# Side-chain changes in a minibinder against an ArsR family regulator

The target is a putative transcriptional regulator of the ArsR family.

Target sequence: MVVDQLRRSLSDDETDRLFQALADATRRDIVARVTAGEYSVSGLAALYTMSFAAVQKHVAVLERASLVTKEKRGREQIVRGNHEGLQKARHLLDQLELIWRQRASRIADILAEDDERDLP

Starting binder sequence: MKKSKKELKEEFNTLSEEARESINEYIDEAEESDDPKAVVKAIGKMIDAMKEFDKKFEELLES

Structure prediction before any mutation:
Amino acid sequence: MVVDQLRRSLSDDETDRLFQALADATRRDIVARVTAGEYSVSGLAALYTMSFAAVQKHVAVLERASLVTKEKRGREQIVRGNHEGLQKARHLLDQLELIWRQRASRIADILAEDDERDLP
Amino acid sequence: MKKSKKELKEEFNTLSEEARESINEYIDEAEESDDPKAVVKAIGKMIDAMKEFDKKFEELLES
Repeated sequence: MVVDQLRRSLSDDETDRLFQALADATRRDIVARVTAGEYSVSGLAALYTMSFAAVQKHVAVLERASLVTKEKRGREQIVRGNHEGLQKARHLLDQLELIWRQRASRIADILAEDDERDLP
Repeated sequence: MKKSKKELKEEFNTLSEEARESINEYIDEAEESDDPKAVVKAIGKMIDAMKEFDKKFEELLES
């Protein structure tokens, strides 16, 4: 409910793509690894005990959200963190915190008809 | 096992404060770091905390 409403409340496609990309724990781990160092798609597949195709699907979602870049080196696909996209993800943090605070405050108001509004 | 309005309010306030404390901690960690990995980690922890709050709040409303 709250998480679903947060996703629907995000105001632009870029922010929504960032949220969807990072809502999956495996994709978050992939981003962390490829930001610290370069990995081939086959290397990631071995690391997670996943098929090559399954890793490619995760990477595609991350690439659409601009969190990683993919580069051909010969026959291999090399995945790296995208610093510019990761800086934009900080903006997602700010938006999520704000929406969360607003929703929590509204629920508290509904539940506490006689109480003061001293929550954010 | 129907909860009173007072009990519902108290439990919501507890859930909300726990989530807020966790979220604030994760945001503070991300704000103090130049490392993009810290931002991704904070977002993940925040999303997980919001999912847990949503689950607990739905359970609270079903009472």

All structures and outcomes below are computed predictions, not laboratory measurements.

## Step 1: p.Ile47Leu

Binder Ile47, in helix 2, rests against target Phe19 and Ala23. Changing it to leucine is expected to leave affinity about the same, so the starting design remains the running best. Leucine keeps both partners, suggesting that this hydrophobic patch accepts either isomer.

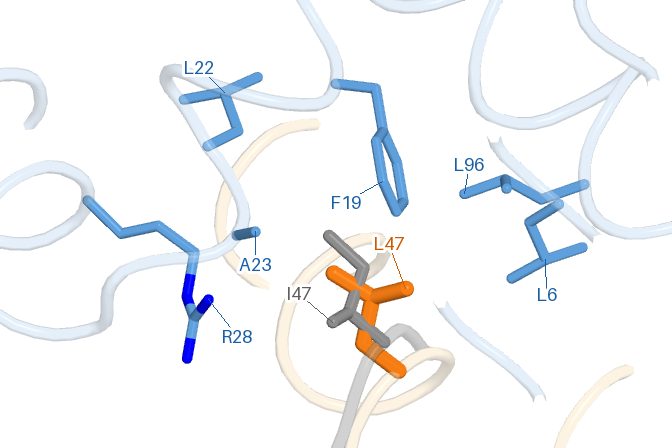
The p.Ile47Leu site, with the old side chain gray, the new one orange, and target residues including Phe19 and Ala23 blue. Dashes in these pictures mark polar contacts in a single prediction; some don't hold up in repeat predictions, and the text doesn't count them.

## Step 2: p.Ile23Val

This change shortens binder Ile23, a helix 1 residue that only grazes target Trp100. Predicted affinity holds level, and the change is dropped. Valine has no stable partner, and binder Val40 loses target Val31; neither contact seems to matter much.

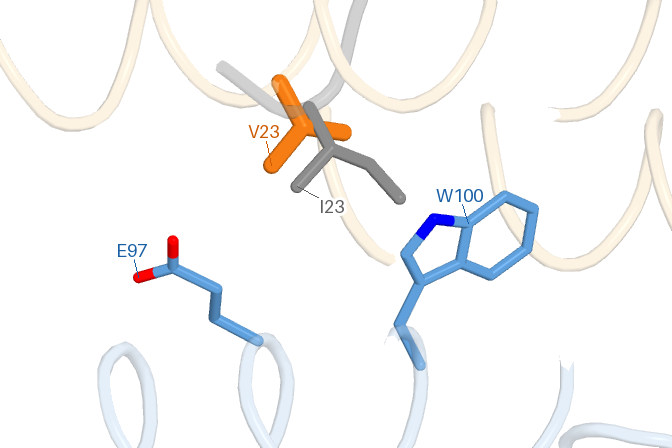
The p.Ile23Val site beside target Glu97 and Trp100.

## Step 3: p.Ala42Arg + p.Lys51Arg + p.Asp54Gln

In binder helix 2, Ala42 meets target Leu93, Lys51 brushes target Val3 and Ala23, and Asp54 touches target Val2. Together the changes are expected to reduce affinity, and they are discarded. The variant cannot be placed reliably on the target, so its contacts are unknown. Arginine may be too bulky beside target Leu93, but no change is tested alone.

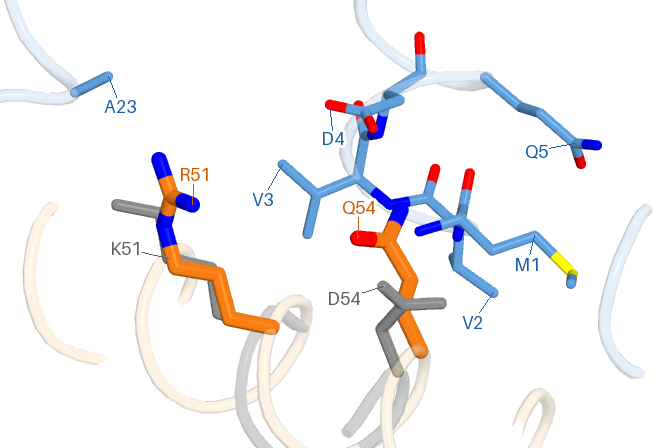
The p.Asp54Gln and p.Lys51Arg sites near target Val2, Val3 and Ala23, with the variant overlaid on the earlier pose.

## Step 4: p.Lys37Val

Binder Lys37, at the start of helix 2, lies against target Ala32. Valine here is expected to enhance affinity greatly, and the variant becomes the running best. Val37 touches both Ala32 and Thr35 of the target, and nearby contacts shift: binder Pro36 trades target Leu86 for His83, and binder Val39 gains target Leu93. A compact, nonpolar side chain probably suits this uncharged patch better than a long, charged one.

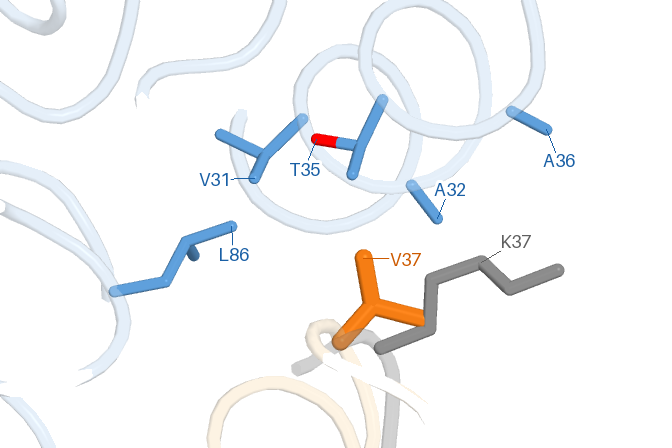
The p.Lys37Val site with target Ala32, Thr35 and Leu86.

## Step 5: p.Arg20Gln + p.Ile47Leu

Binder Arg20, in helix 1, leans on target Trp100, while binder Ile47 contacts target Phe19 and Ala23. The pair is expected to enhance affinity, and both changes are carried forward. Gln20 forms a hydrogen bond with target Trp100, and Leu47 meets target Phe19 and Leu96. Since p.Ile47Leu alone is neutral in step 1, glutamine is the likelier contributor, although the background differs.

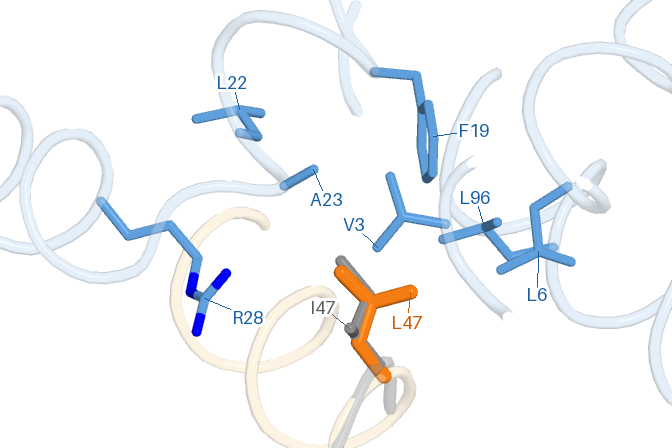
The p.Ile47Leu site among target Phe19, Ala23 and Leu96.

## Step 6: p.Lys5His + p.Ile43Trp

Binder Lys5, early in helix 1, forms a salt bridge with target Asp118; binder Ile43, in helix 2, sits among target Leu22, Leu92, Leu93 and Leu96. These changes are expected to reduce affinity sharply and are not kept. His5 shifts to target Leu111, Asp114 and Asp115. Trp43 reaches target Leu18, Phe19 and the Ala89 backbone but loses Leu92. The large ring may strain a leucine cluster that fits isoleucine, though the lost salt bridge could also contribute.

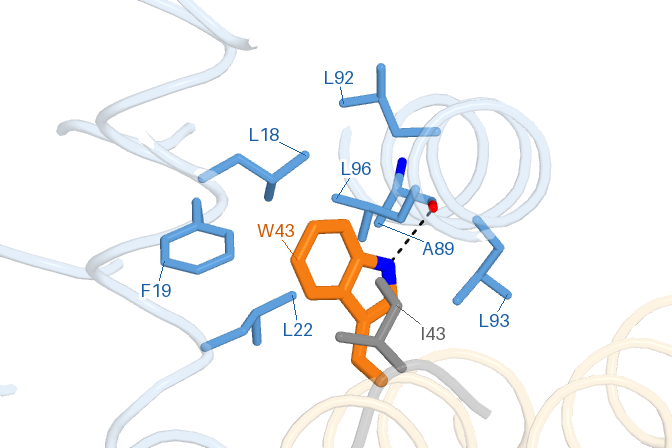
The p.Ile43Trp site amid target Leu18, Phe19, Leu22, Ala89 and Leu93.

## Step 7: p.Ala30Glu + p.Ser33Asp

The backbone of binder Ala30, late in helix 1, hydrogen bonds to target Arg90, which binder Ser33 skims from the loop. The two acids are expected to reduce affinity substantially, so the running best stands. Asp33 has no lasting contact, while binder Glu30 and Asp34 form salt bridges with target Arg90. These gains do not explain the result; the cost may lie elsewhere, as binder Lys5, Leu8 and Ile43 each lose a contact.

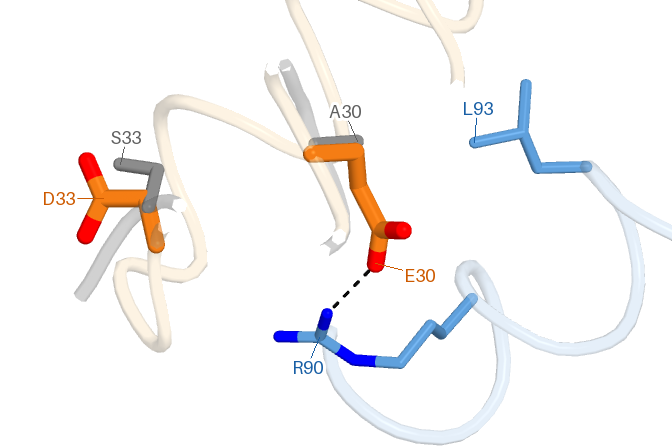
The p.Ala30Glu and p.Ser33Asp sites near target Arg90 and Leu93.

## Step 8: p.Ala19Trp + p.Gly44Glu

Binder Ala19, in helix 1, abuts target Trp100, and binder Gly44, in helix 2, lightly touches target Arg28. A large reduction in affinity is expected, and neither change is retained. Trp19 only grazes target Trp100, and Glu44 skims target Leu22 without pairing with Arg28. One or both sites may lack room, and a charge beside leucine is probably unfavorable.

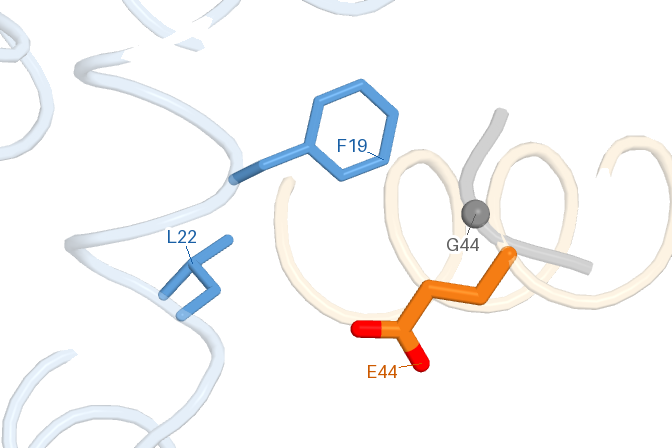
The p.Gly44Glu site near target Phe19 and Leu22, with the old binder overlaid on the new pose.

## Step 9: p.Lys9Arg

Binder Lys9, in helix 1, makes a salt bridge with target Asp115. Arginine is expected to leave affinity essentially unchanged and is not adopted. It preserves the bridge and adds contact with target Leu111, while binder Leu47 and Phe53 each lose a partner. Either positive residue appears adequate.

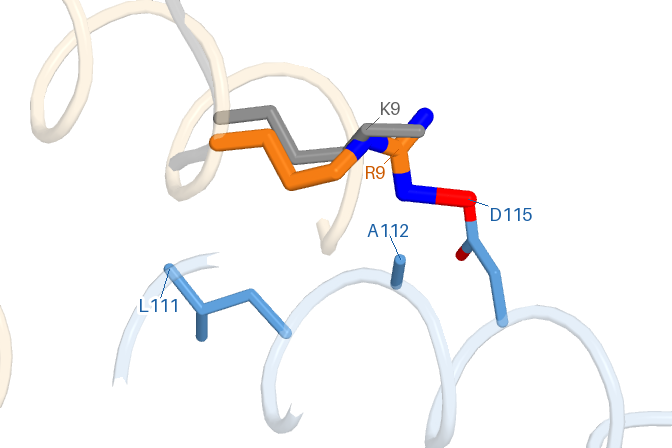
The p.Lys9Arg site with target Leu111, Ala112 and Asp115.

## Step 10: p.Phe12Tyr + p.Ala19Thr + p.Val39Pro

In binder helix 1, Phe12 covers target Ile107, Ala108 and Leu111, and Ala19 meets target Trp100. Binder Val39, early in helix 2, touches target Ala89, Arg90 and Leu93. The combination is expected to enhance affinity and becomes the running best. Tyr12 keeps the ring's contacts and adds a hydrogen bond to the target Ala104 backbone. Thr19 stays on target Trp100, and Pro39 retains target Ala89 and Arg90. The added bond may help, as may proline stiffening the helix's first turn, but their effects cannot be separated.

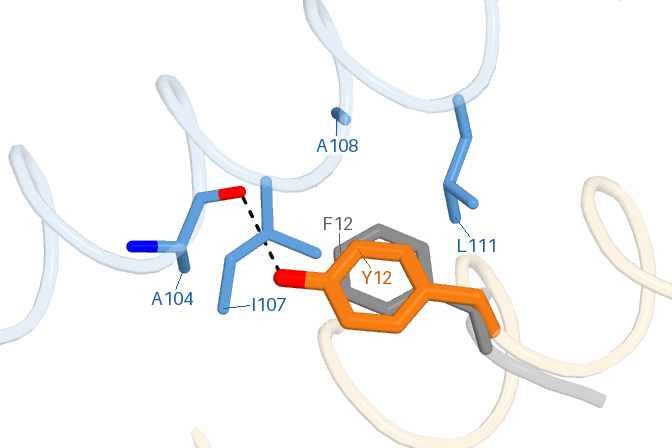
The p.Phe12Tyr site against target Ala104, Ile107, Ala108 and Leu111.

## Step 11: p.Leu47Ile

Binder Leu47 now makes only glancing contacts, including with target Phe19 and Ala23. Restoring isoleucine is expected to have little effect on affinity, so leucine stays. Ile47 sits more firmly on both residues, yet the isomers again appear interchangeable.

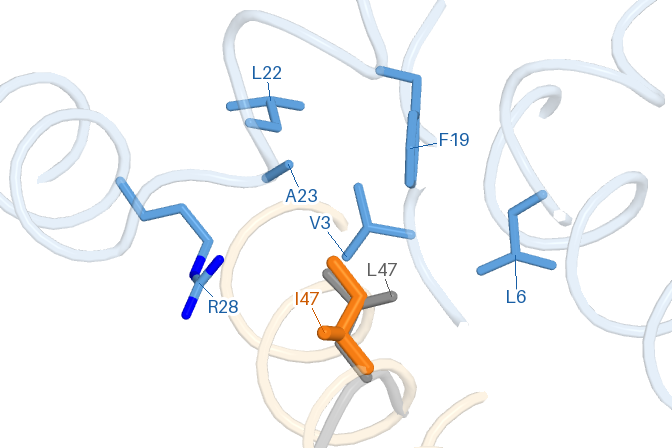
The p.Leu47Ile site near target Phe19, Leu22 and Ala23.

## Step 12: p.Met50Ile + p.Phe53Trp

In binder helix 2, Met50 contacts target Val2, Leu6, Leu96 and Trp100, and Phe53 also touches target Trp100. Enhanced affinity is expected, and both changes join the running best. Ile50 keeps those partners except Leu96, while Trp53 spans target Trp100, Ala104 and Ile107. The broader ring plausibly covers more hydrophobic surface, although the less flexible isoleucine may also contribute.

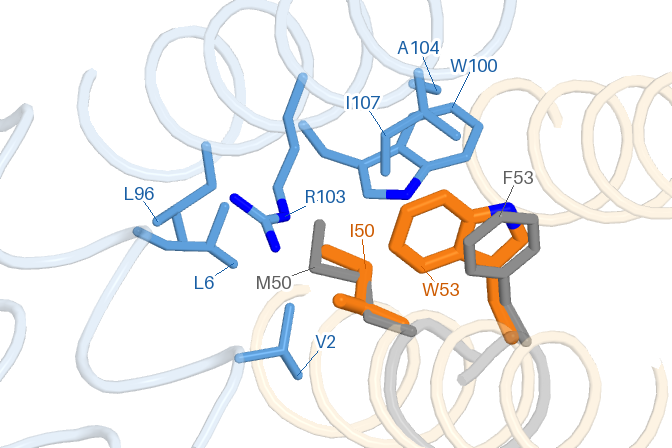
The p.Met50Ile and p.Phe53Trp sites with target Val2, Leu6, Trp100, Ala104 and Ile107.

## Step 13: p.Glu31Thr

Binder Glu31, late in helix 1, lies near the like charge of target Asp94. With threonine, expected affinity is much the same, and the running best is unchanged. Thr31 removes that pairing and hydrogen bonds to target Arg90, but binder Ala30 loses its backbone bond to the same arginine, perhaps cancelling the benefit.

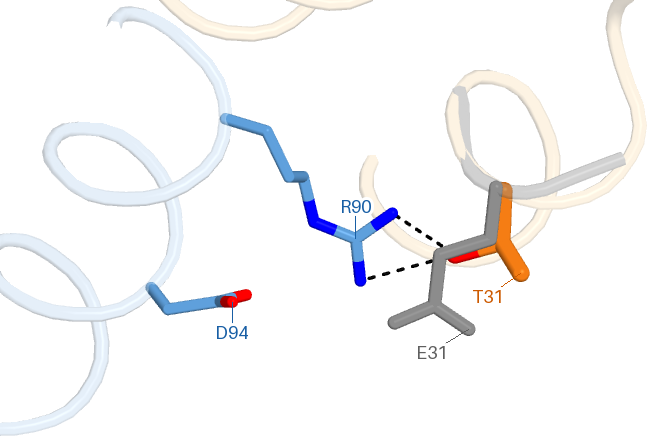
The p.Glu31Thr site beside target Arg90 and Asp94.

## Step 14: p.Lys5Tyr + p.Lys9Leu

Binder Lys5 pairs with target Asp118, while binder Lys9 pairs with target Asp115 and touches Ala112. No appreciable shift in affinity is expected, and the lysines remain. Tyr5 lies along target Asp114 and Asp115, and Leu9 against target Ala108, Leu111 and Ala112. New packing seems to compensate for the lost salt bridges.

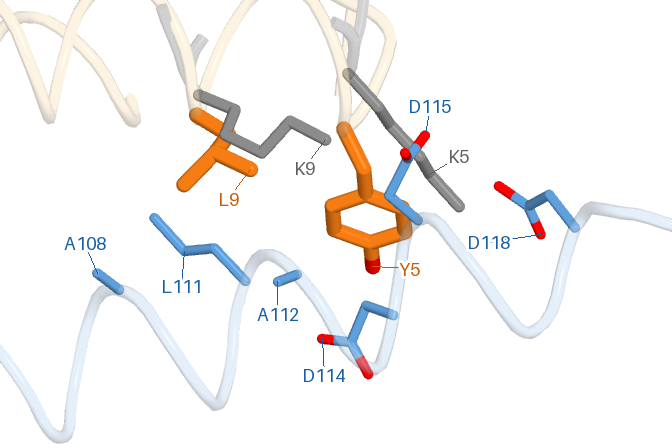
The p.Lys5Tyr and p.Lys9Leu sites along target Leu111, Ala112, Asp115 and Asp118.

## Step 15: p.Gln20Met

Binder Gln20 now hydrogen bonds to target Glu97 and rests on target Trp100. Methionine is expected to reduce affinity and is set aside. It touches target Trp100 and Arg101 but has no side-chain donor for Glu97, which suggests that the amide's hydrogen bond matters.

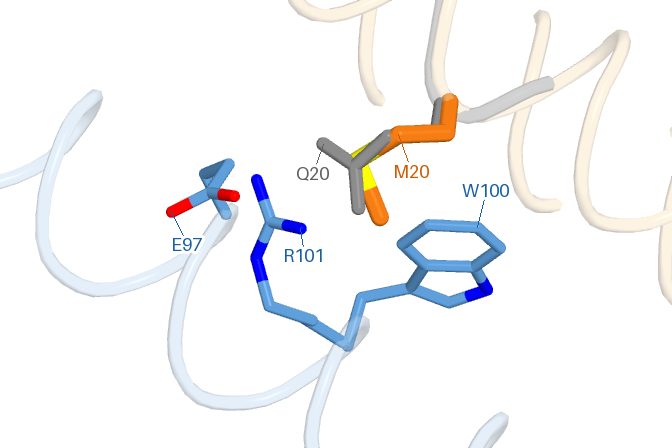
The p.Gln20Met site with target Glu97, Trp100 and Arg101.

## Step 16: p.Leu8Thr

Binder Leu8, in helix 1, contacts target Leu111. Threonine is expected to leave affinity roughly where it is, and leucine is retained. Thr8 has no consistent partner, so this contact appears dispensable, perhaps because binder Tyr12 also covers target Leu111.

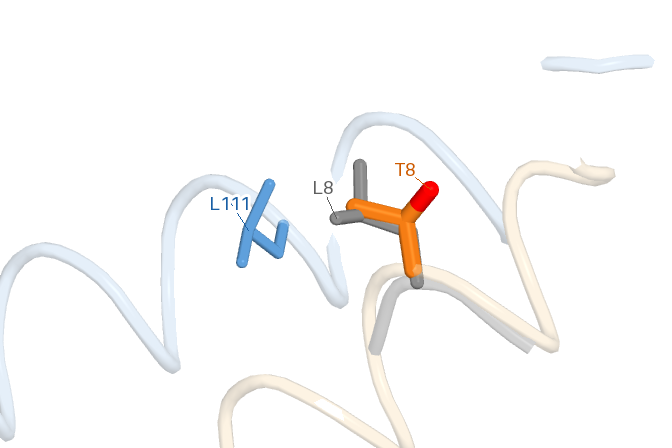
The p.Leu8Thr site next to target Leu111.

## Step 17: p.Ile23Phe + p.Lys51Met

Binder Ile23 now sits against target Glu97 and Trp100, and binder Lys51 against target Val3. The pair is expected neither to enhance nor to reduce affinity noticeably and is not carried forward. Both new residues keep the same partners, which may explain the tie despite added contacts at binder Ser16 and Leu47.

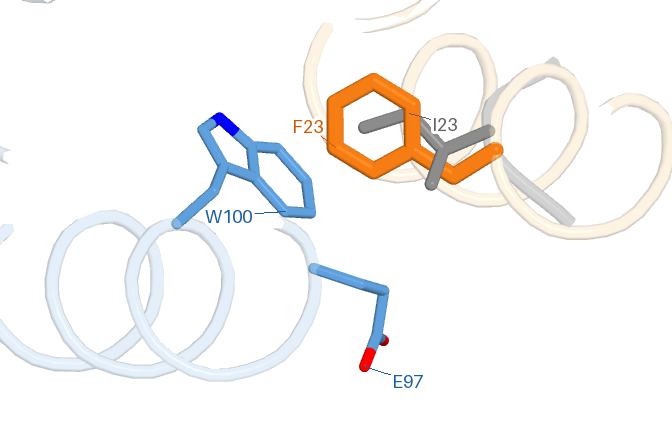
The p.Ile23Phe site against target Glu97 and Trp100.

## Step 18: p.Gln20Asp + p.Pro36Gly

Binder Gln20 engages target Glu97 and Trp100, while Pro36, in the binder's loop, touches target Thr35 and His83. The changes are expected to reduce affinity, leaving the running best in place. Asp20 keeps target Trp100 and gains a salt bridge with Arg101 but loses the Glu97 bond; Gly36 merely brushes target Leu86. The missing bond echoes step 15, though a looser loop could also be responsible.

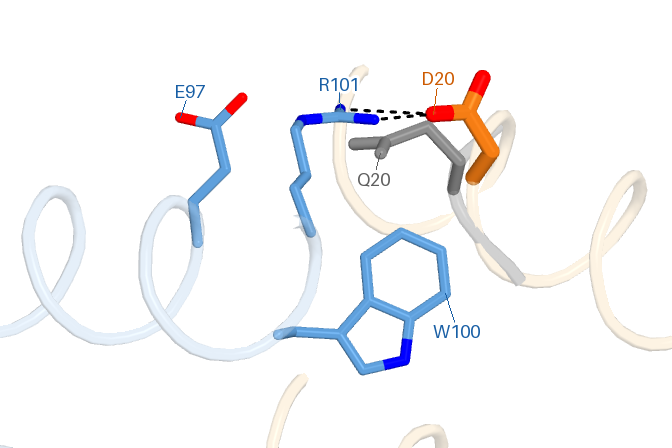
The p.Gln20Asp site with target Glu97, Trp100 and Arg101.

## Step 19: p.Val40Asp + p.Met46Trp + p.Lys51Phe

Along binder helix 2, Val40 contacts target Leu22 and Arg28, Met46 contacts target Leu93, Leu96 and Glu97, and Lys51 contacts target Val3. This set is expected to reduce affinity severely and is discarded. No dependable arrangement of the complex emerges, so contacts offer no explanation. Burying a charge at binder position 40 or crowding position 46 are plausible causes.

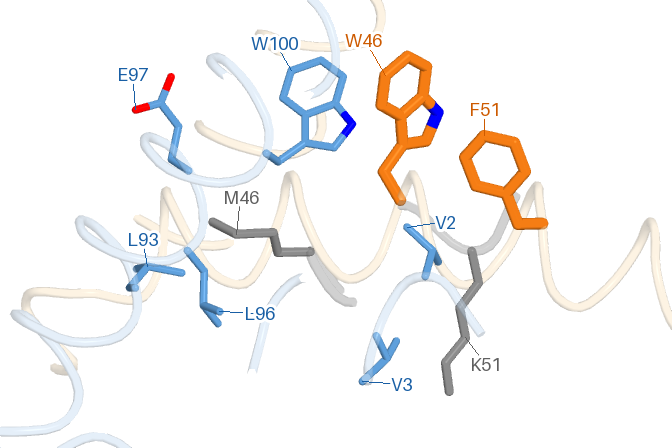
The p.Lys51Phe and p.Met46Trp sites near target Val3, Leu93, Leu96 and Glu97, with the variant overlaid on the earlier pose.

## The final design and what the predictions favor

The overall best is the step 12 design, carrying p.Phe12Tyr + p.Ala19Thr + p.Arg20Gln + p.Lys37Val + p.Val39Pro + p.Ile47Leu + p.Met50Ile + p.Phe53Trp. Its interface is modelled with confidence, and its changes are expected to enhance affinity greatly over the start.

Final binder sequence: MKKSKKELKEEYNTLSEETQESINEYIDEAEESDDPVAPVKAIGKMLDAIKEWDKKFEELLES

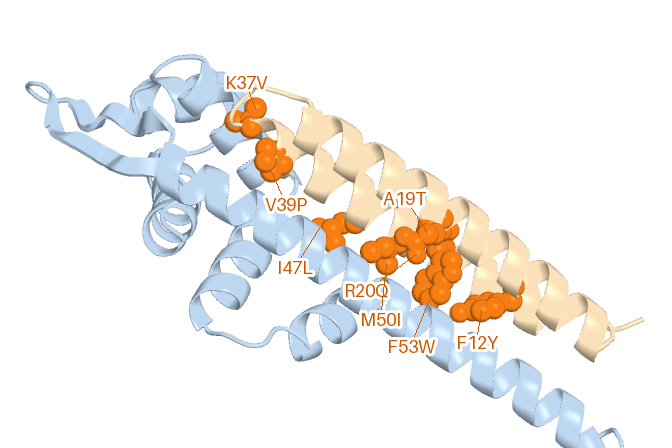
The whole final complex, with the target pale blue, the binder pale orange, and side chains that differ from the start as orange spheres.

The predictions favor a well-fitted hydrophobic face on binder helix 2. The clearest gain comes from valine at position 37, against target Ala32 and Thr35. Medium-sized nonpolar residues at binder positions 40, 43, 46, 47 and 50 cover the target's leucine-rich surface, with leucine or isoleucine serving equally at 47. Aromatic rings at binder positions 12 and 53 cover target Ala104 and Ile107, although tyrosine and tryptophan are tested only alongside other changes.

Among polar contacts, the predictions favor glutamine at binder position 20, a neutral hydrogen bond donor beside target Glu97 and Trp100. Binder positions 8, 9, 23 and 31 tolerate the alternatives tried.

Changes to avoid include methionine at binder position 20 and, on the weaker evidence of combined changes, bulky residues at 19, 42, 43 or 46, acids at 20, 30, 33, 40 or 44, and glycine at 36. Extra contacts or salt bridges do not by themselves ensure higher predicted affinity.